An exposed strand beside a helical patch poses a mixed chemical problem: backbone groups that need hydrogen bonds, charged side chains and nonpolar surface all lie close together. The target presenting this site was antibiotic biosynthesis monooxygenase, and the binder was a nanobody.

Target sequence: MVKKAIWVMLKAKPGKEAEVEAFLSQGGAMANEEPLTVNWYGVKIAPGMYGVFDTFADEEGRDAHLNGEIAKALMASAPDLFSNEIKIEKMEVLASK

Starting nanobody: EVQLLESGGGEVQPGGSLRLSCAASGFTFSDYGMSWYRQAPGKQREWVSTIFTSGLPSYAESVKGRFTISRDNAKNTLYLQMSSLRAEDTAVYYCAKAPDPNIEWFGKGGSLPYWGQGTLVTVKP

In silico complex, binder last:
């Protein structure tokens, strides 16, 4: 059962939409190699607006993800791909199915 | 009242080292992610490094392998050990407190309410 989550909202710089979508697809593929990341969703909210929502059983799994390659790639790519002030927000899961 | 006081800046030759410190008060230091930012003359403030509440560090690509962030929760102090300094590292360095215990990284930090006064690092040409 998942109890912890992370949310990140991502606004693509103009003209970077295809690159952002490719970046999110790569993130999904990389998530398959993270044994403590239970769910990982890269989503399109609206044209040019995206998000990542991921879930974990506990803080150990969430911390492992934050120290992992997906999080590192996000922080490294942020200046080139995104126009918003990106926040990595930790959350508690109140309900899941 | 949240207070952040940076120190340890100065002039250094290319390839040199400096250790920056940030003394923090007015909040429970161990509950927050802490970051270093820098601003070179005529440029926007940029993220340098973050140490998460867990103690795990993260670095901007431009400083990875050269800078080490650490924290001493007993002394309410954040550190940045800088080595292999280059001319492009010349900037005012700022200590920053995360705005909320649940926010571990916050990009450029342009809307943060809690900044120190900064400490100047000059790497001579």
């Amino acid at each position: 059962m998942v109890k912890k989550a992370i949310w990140v909202m991502l606004k693509a710089k103009p003209g970077k939409e295809a690159e952002v979508e490719a970046f999110l697809s790569q993130g999904g593929a990389m998530a398959n190699e993270e044994p403590l990341t239970v769910n990982w969703y890269g989503v399109k909210i609206a044209p040019g607006m995206y998000g990542v929502f991921d879930t974990f059983a506990d803080e150990e799994g969430r911390d492992a993800h934050l120290n992992g390659e997906i999080a590192k790639a996000l922080m490294a790519s942020a200046p080139d791909l995104f126009s918003n002030e990106i926040k990595i927000e930790k959350m508690e899961v109140l309900a899941s199915k | 009242e949240v207070q952040l006081l940076e120190s340890g800046g100065g002039e250094v030759q290319p390839g040199g080292s400096l250790r920056l410190s940030c003394a923090a008060s007015g909040f429970t230091f161990s509950d927050y992610g802490m970051s270093w930012y820098r601003q070179a003359p005529g440029k926007q403030r940029e993220w340098v490094s973050t140490i998460f509440t867990s103690g795990l560090p993260s670095y901007a690509e431009s400083v990875k392998g050269r800078f080490t962030i650490s924290r001493d929760n007993a002394k309410n102090t954040l550190y940045l050990q800088m080595s292999s300094l280059r001319a492009e590292d010349t900037a005012v360095y700022y200590c920053a407190k995360a705005p909320d215990p649940n926010i571990e990284w916050f990009g450029k930090g342009g809307s943060l309410p809690y900044w120190g006064q900064g400490t100047l690092v000059t790497v001579k040409p």

All structures were computed, and each outcome came from comparing predicted interfaces, with nothing measured. Numbering is sequential along each chain and follows no antibody scheme.

At the start, the nanobody's CDR3 paired backbone to backbone with target Ile86, Ile88 and Lys90, while CDR2 and framework Trp47 met the neighbouring surface around target Leu66 and Met75. Each trial mutated the best design so far, called the reference.

Trial 1 combined I103V, W105R and G109P in CDR3, and the binder ended up with weaker predicted binding. Binder Trp105 had rested against target Met75, Ala78, Ile86 and Ile88, a nonpolar patch that would probably suit arginine poorly. The variant could not be placed reliably, however, and no single mutation could be blamed.

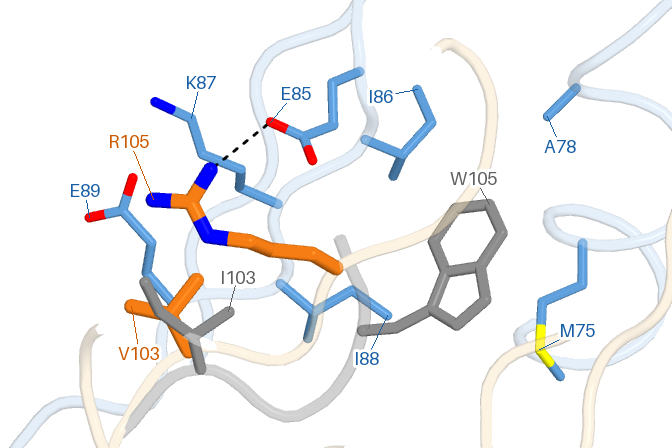
W105R and I103V near target Met75, Ile86, Lys87 and Ile88, with old side chains in gray, new ones in orange and target residues in blue. These views use one predicted model apiece and draw its polar contacts as dashes; the text goes by what most predictions agree on, which may be fewer bonds.

In trial 2, there was reason to expect that F52W, W105L and F106Q made binding much weaker. In the reference, CDR2 Phe52 touched target Leu66, and CDR3 Phe106 only grazed the strand. No dependable pose emerged, so crowding at binder position 52 and lost nonpolar coverage at 105 remained conjectures.

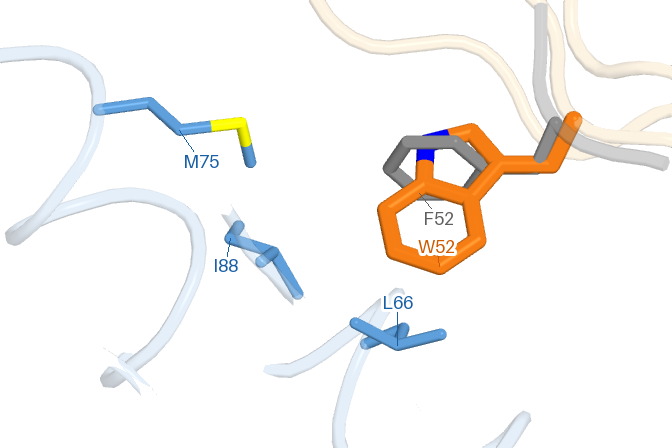
F52W laid onto the earlier design's pose, beside target Leu66, Met75 and Ile88.

Taken alone, I103T in trial 3 was predicted to bind less tightly than the reference. Threonine lay against target Lys87 as isoleucine had. Binder Ser111 gained a hydrogen bond to target Glu85, while binder Thr53 lost its bond to target Lys90, an exchange that did not clearly explain the decline.

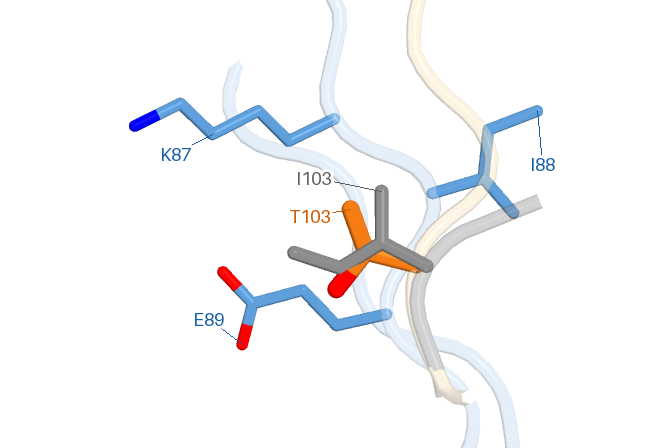
I103T beside target Lys87, Ile88 and Glu89.

As for T53W in trial 4, modelled binding ended up far worse. The small CDR2 threonine had hydrogen-bonded to target Lys90. Tryptophan removed the hydroxyl and added a bulky ring that may not have fitted, though the variant's placement was too uncertain to tell.

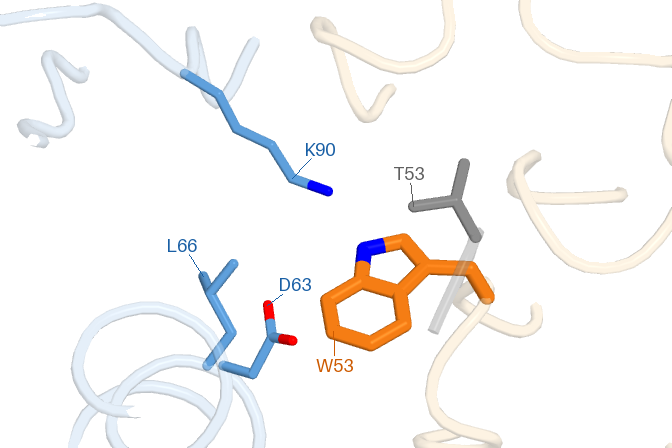
T53W with target Asp63, Leu66 and Lys90.

Trial 5 gave reason to expect that G107M, K108G and G109S strengthened binding, and this variant became the reference. Binder Gly107 had made a backbone hydrogen bond with target Ile86; methionine instead settled against target Ala78, Pro79, Phe82 and Ile86. Binder position 108 still only brushed target Glu85, to which Ser109 now made a backbone hydrogen bond. The pose shifted, taking binder Trp47 from target Met75 to Pro79, and binder Phe52 from target Leu66 to Ile88. Filling a nonpolar pocket plausibly helped, but this trial did not isolate that effect.

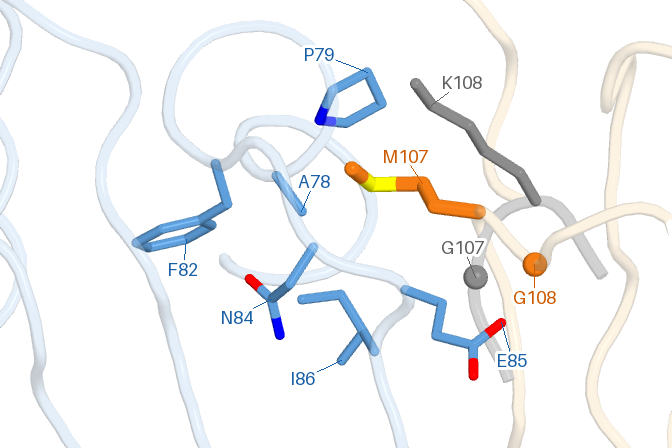
G107M and K108G with target Ala78, Pro79, Phe82, Glu85 and Ile86.

The F52N, Y59T and I103V variant of trial 6 was predicted to hold the target less tightly than the new reference. In CDR2, Phe52 had contacted target Met75 and Ile88, and Tyr59 had skimmed target Pro79. Neither smaller, polar replacement kept a consistent contact, and the pose moved, although binder Val103 still met target Lys87. Loss of aromatic packing was a possible cause.

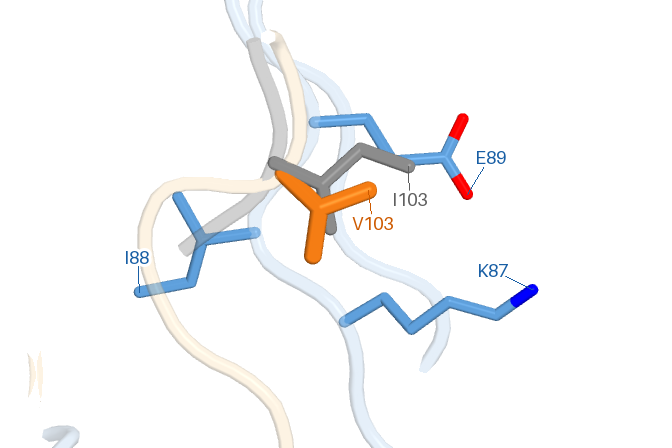
I103V beside target Lys87, Ile88 and Glu89.

With I103D, W105E and S109Y in trial 7, the binder ended up far worse in predicted binding. In the reference, binder Ile103 lay against target Lys87, and Trp105 now sat against target Glu85 and Lys87. New acidic groups might have paired with the lysine, but they also risked repulsion from the glutamate. Without a reliable pose, this could not be separated from the added bulk of tyrosine.

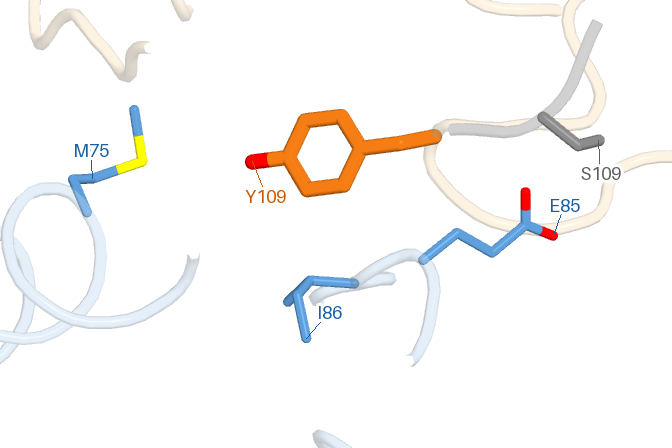
S109Y laid onto the earlier design's pose, with target Met75, Glu85 and Ile86.

In trial 8, S58R, I103L and E104D were expected to weaken binding greatly. Binder Ser58 had hydrogen-bonded to the backbone of target Met75, and binder Glu104 had paired with the backbone of target Ile88. A long arginine could have crowded the helix, and aspartate shortened the side chain at 104, but no trustworthy arrangement was available to check either idea.

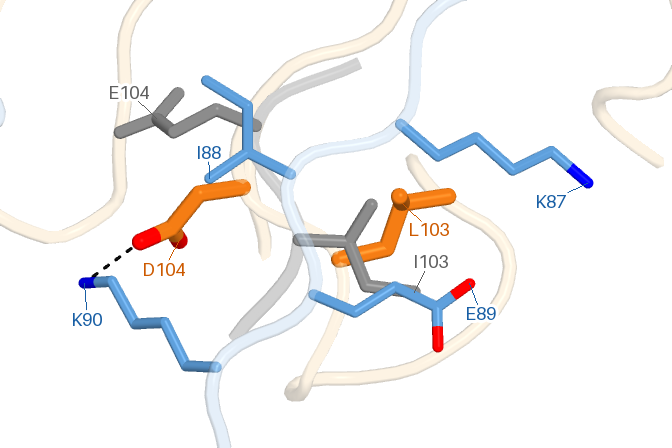
E104D and I103L along target Lys87, Ile88, Glu89 and Lys90.

Taken together, P101A and W105V in trial 9 gave tighter predicted binding and were carried forward. Binder position 101 remained at the fringe of target Lys90, and valine kept tryptophan's contacts with target Glu85 and Lys87. Binder Ser111 gained a hydrogen bond to target Glu85, while binder Glu104 lost its packing against target Ile88. Valine's preference for extended backbones may have suited the strand pairing, though neither mutation was tested separately.

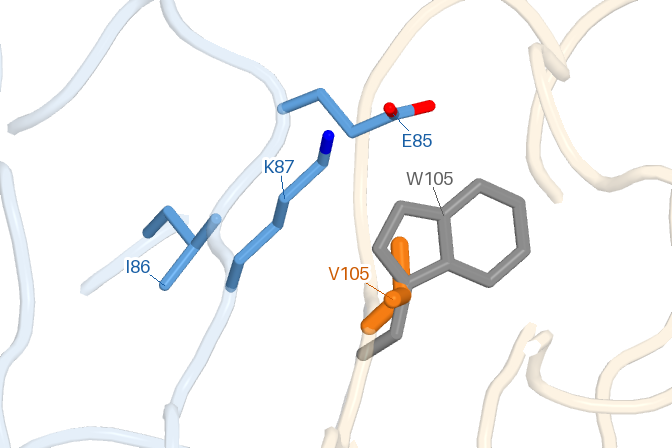
W105V beside target Glu85, Ile86 and Lys87.

As for A101P, I103V and V105R in trial 10, computed binding ended up much weaker, with no well-defined pose. Binder Val105 had sat between target Glu85 and Lys87, where arginine would face both attraction and repulsion. Arginine at 105 had now appeared in two unfavourable variants, but both also carried I103V, leaving the cause open.

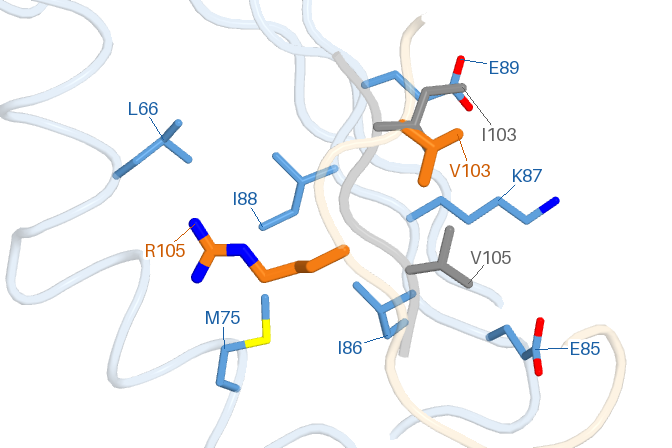
V105R and I103V with target Met75, Glu85, Lys87 and Ile88.

Trial 11 repeated I103T, and this time there was reason to expect stronger binding, so the mutation was kept. Both side chains lay against target Lys87, and the contacts did not explain the gain. The contrast with trial 3 suggested that threonine's value depended on the surrounding loop and pose, which had changed in between.

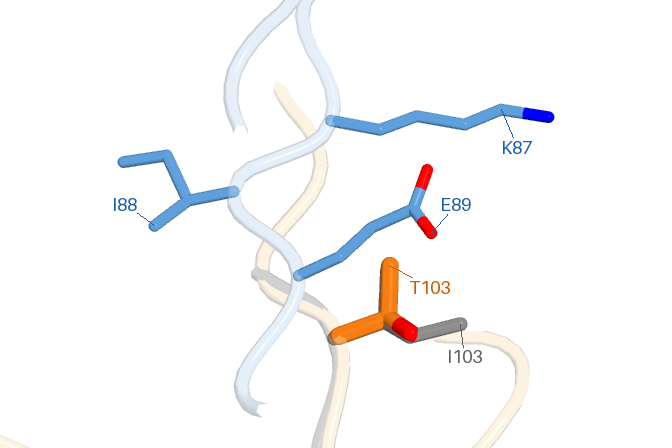
I103T with target Lys87, Ile88 and Glu89.

On its own, F106H in trial 12 was predicted to bind far less tightly than the reference. By this stage binder Phe106 rested on target Ala78 and Ile86 and paired with the latter's backbone. Histidine lay instead against target Glu85 and Lys87, and the pose shifted. Binder Glu104 gained a salt bridge to target Lys90, but binder Trp47 and Phe52 left their previous nonpolar partners. The more polar ring probably anchored the loop less well.

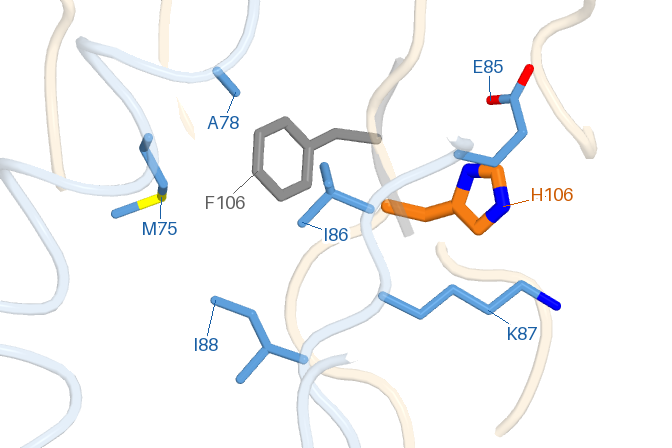
F106H among target Ala78, Glu85, Ile86 and Lys87.

With S111D in trial 13, modelled binding ended up worse. Ser111 in CDR3 had hydrogen-bonded to target Glu85 through both backbone and side chain, whereas aspartate made no lasting contact. Replacing a hydroxyl donor with a negative charge beside glutamate likely caused repulsion, and a new backbone bond from binder Ser109 to that glutamate apparently did not compensate.

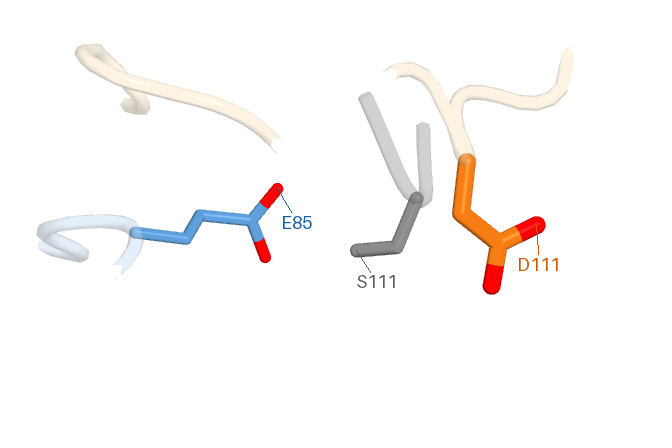
S111D beside target Glu85.

In trial 14, there was reason to expect that S58A and M107G made binding much weaker. Binder Ala58 stayed against target Met75 but lacked serine's hydrogen bond. Glycine at 107 gave up the contacts with target Ala78, Pro79, Phe82 and Ile86, and binder Trp47 lost touch with target Pro79. Emptying the pocket seemed the likelier cause, although the two mutations came together.

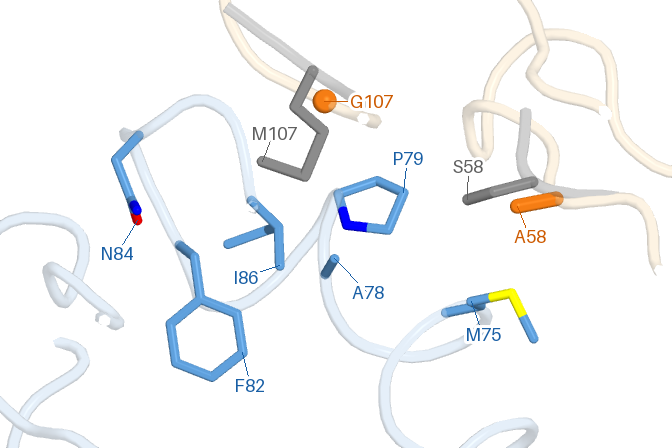
M107G and S58A with target Met75, Ala78, Pro79, Phe82 and Ile86.

The S58A, A98P and A101P variant of trial 15 was predicted to bind more tightly and became the reference. Binder Ala58 again touched target Met75 without the hydrogen bond. In CDR3, Pro98 had no persistent target contact and the restored Pro101 only grazed target Lys90, so any benefit from them may have come through loop shape. Binder Glu104 gained a salt bridge to target Lys90, and binder Leu56 and Phe106 reached target Asn67 and Ile88 respectively, while binder Val105 left target Lys87. That S58A was tolerated here pointed further toward M107G as the problem in trial 14.

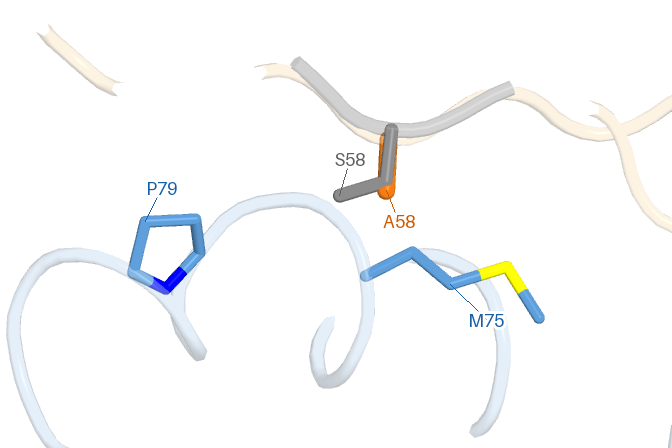
S58A with target Met75 and Pro79.

As for M107K in trial 16, the binder ended up with far weaker predicted binding. Lysine still lay along target Ala78, Pro79 and Ile86, and even hydrogen-bonded to the backbones of target Phe82 and Asn84. Packing against Phe82 disappeared, however, as did binder Trp47's contact with target Pro79. The new bonds probably did not repay the cost of putting a charge in a nonpolar pocket.

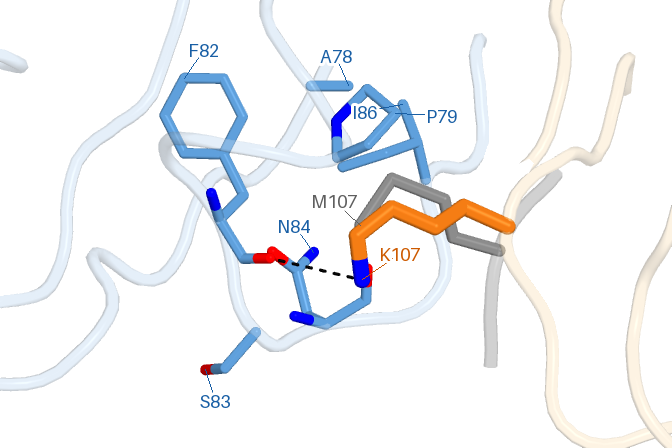
M107K among target Ala78, Pro79, Phe82, Asn84 and Ile86.

Trial 17 introduced P57G, A58Y and S111R, which were expected to weaken binding greatly. Glycine could have loosened CDR2, tyrosine could have crowded target Met75, and arginine removed the hydroxyl that had bonded to target Glu85. The complex was too uncertain to distinguish among these explanations.

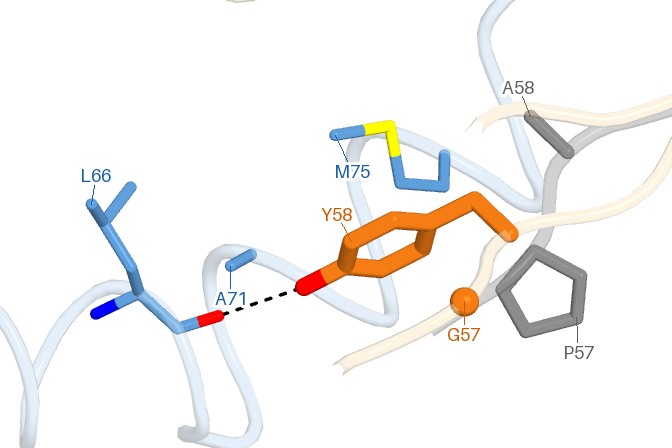
A58Y and P57G near target Leu66, Ala71 and Met75.

Taken alone, G108R in trial 18 was predicted to bind far less tightly than the reference. Glycine had scarcely met target Asn84 and Glu85, whereas arginine lay against Glu85 and formed a salt bridge with it. Meanwhile binder Phe106 lost target Ile88, and binder Met107 lost target Phe82. Glycine may have allowed a loop shape that seated those neighbours, which would have mattered more than the added charge pair.

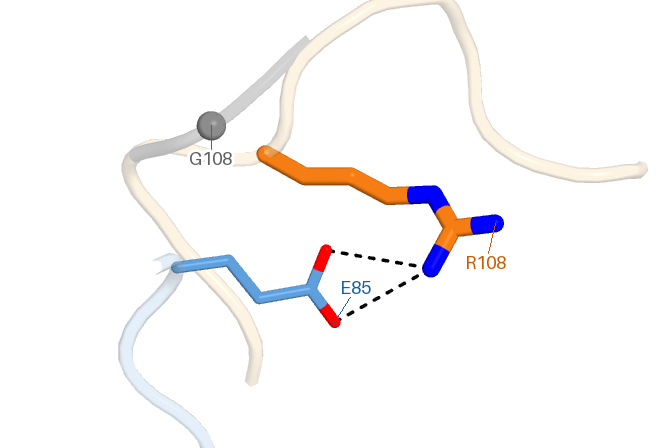
G108R beside target Glu85.

The best design overall came from trial 15 and carried S58A, A98P, I103T, W105V, G107M, K108G and G109S. Its predicted binding was far better than that of the start, and its interface was modelled with confidence.

Final nanobody: EVQLLESGGGEVQPGGSLRLSCAASGFTFSDYGMSWYRQAPGKQREWVSTIFTSGLPAYAESVKGRFTISRDNAKNTLYLQMSSLRAEDTAVYYCAKPPDPNTEVFMGSGSLPYWGQGTLVTVKP

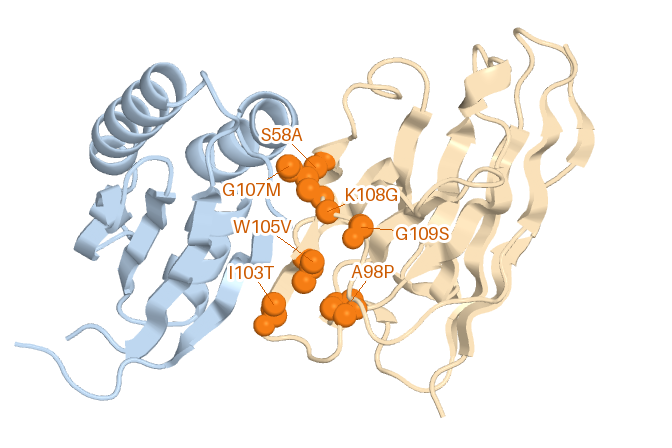
The whole final complex, with the target in pale blue, the binder in pale orange and side chains that differ from the start as orange spheres.

The predictions favoured a CDR3 that followed the target strand, with binder Asn102, Glu104 and Phe106 pairing with the backbones of target Lys90, Ile88 and Ile86. They favoured large nonpolar side chains at binder positions 106 and 107, with phenylalanine over target Ala78, Ile86 and Ile88 and methionine reaching target Pro79 and Phe82. Polar contacts flanked this core: an acid at binder position 104 met target Lys90, and a small hydrogen-bond donor at 111 met target Glu85. In this pose, compact branched residues suited binder positions 103 and 105, and glycine suited 108. Along the helical surface, the favoured design held binder Trp47 against target Pro79, with binder Phe52, Leu56 and a small residue at 58 around target Met75.

The predictions disfavoured histidine at binder position 106, a charge at 107, an acid at 111 and, in the starting pose, a bulky ring at 53. Variants with large residues at 58 or charges at 105 also fared poorly, though always alongside other mutations. Extra hydrogen bonds and salt bridges were not favoured when the nonpolar core was disturbed along with them.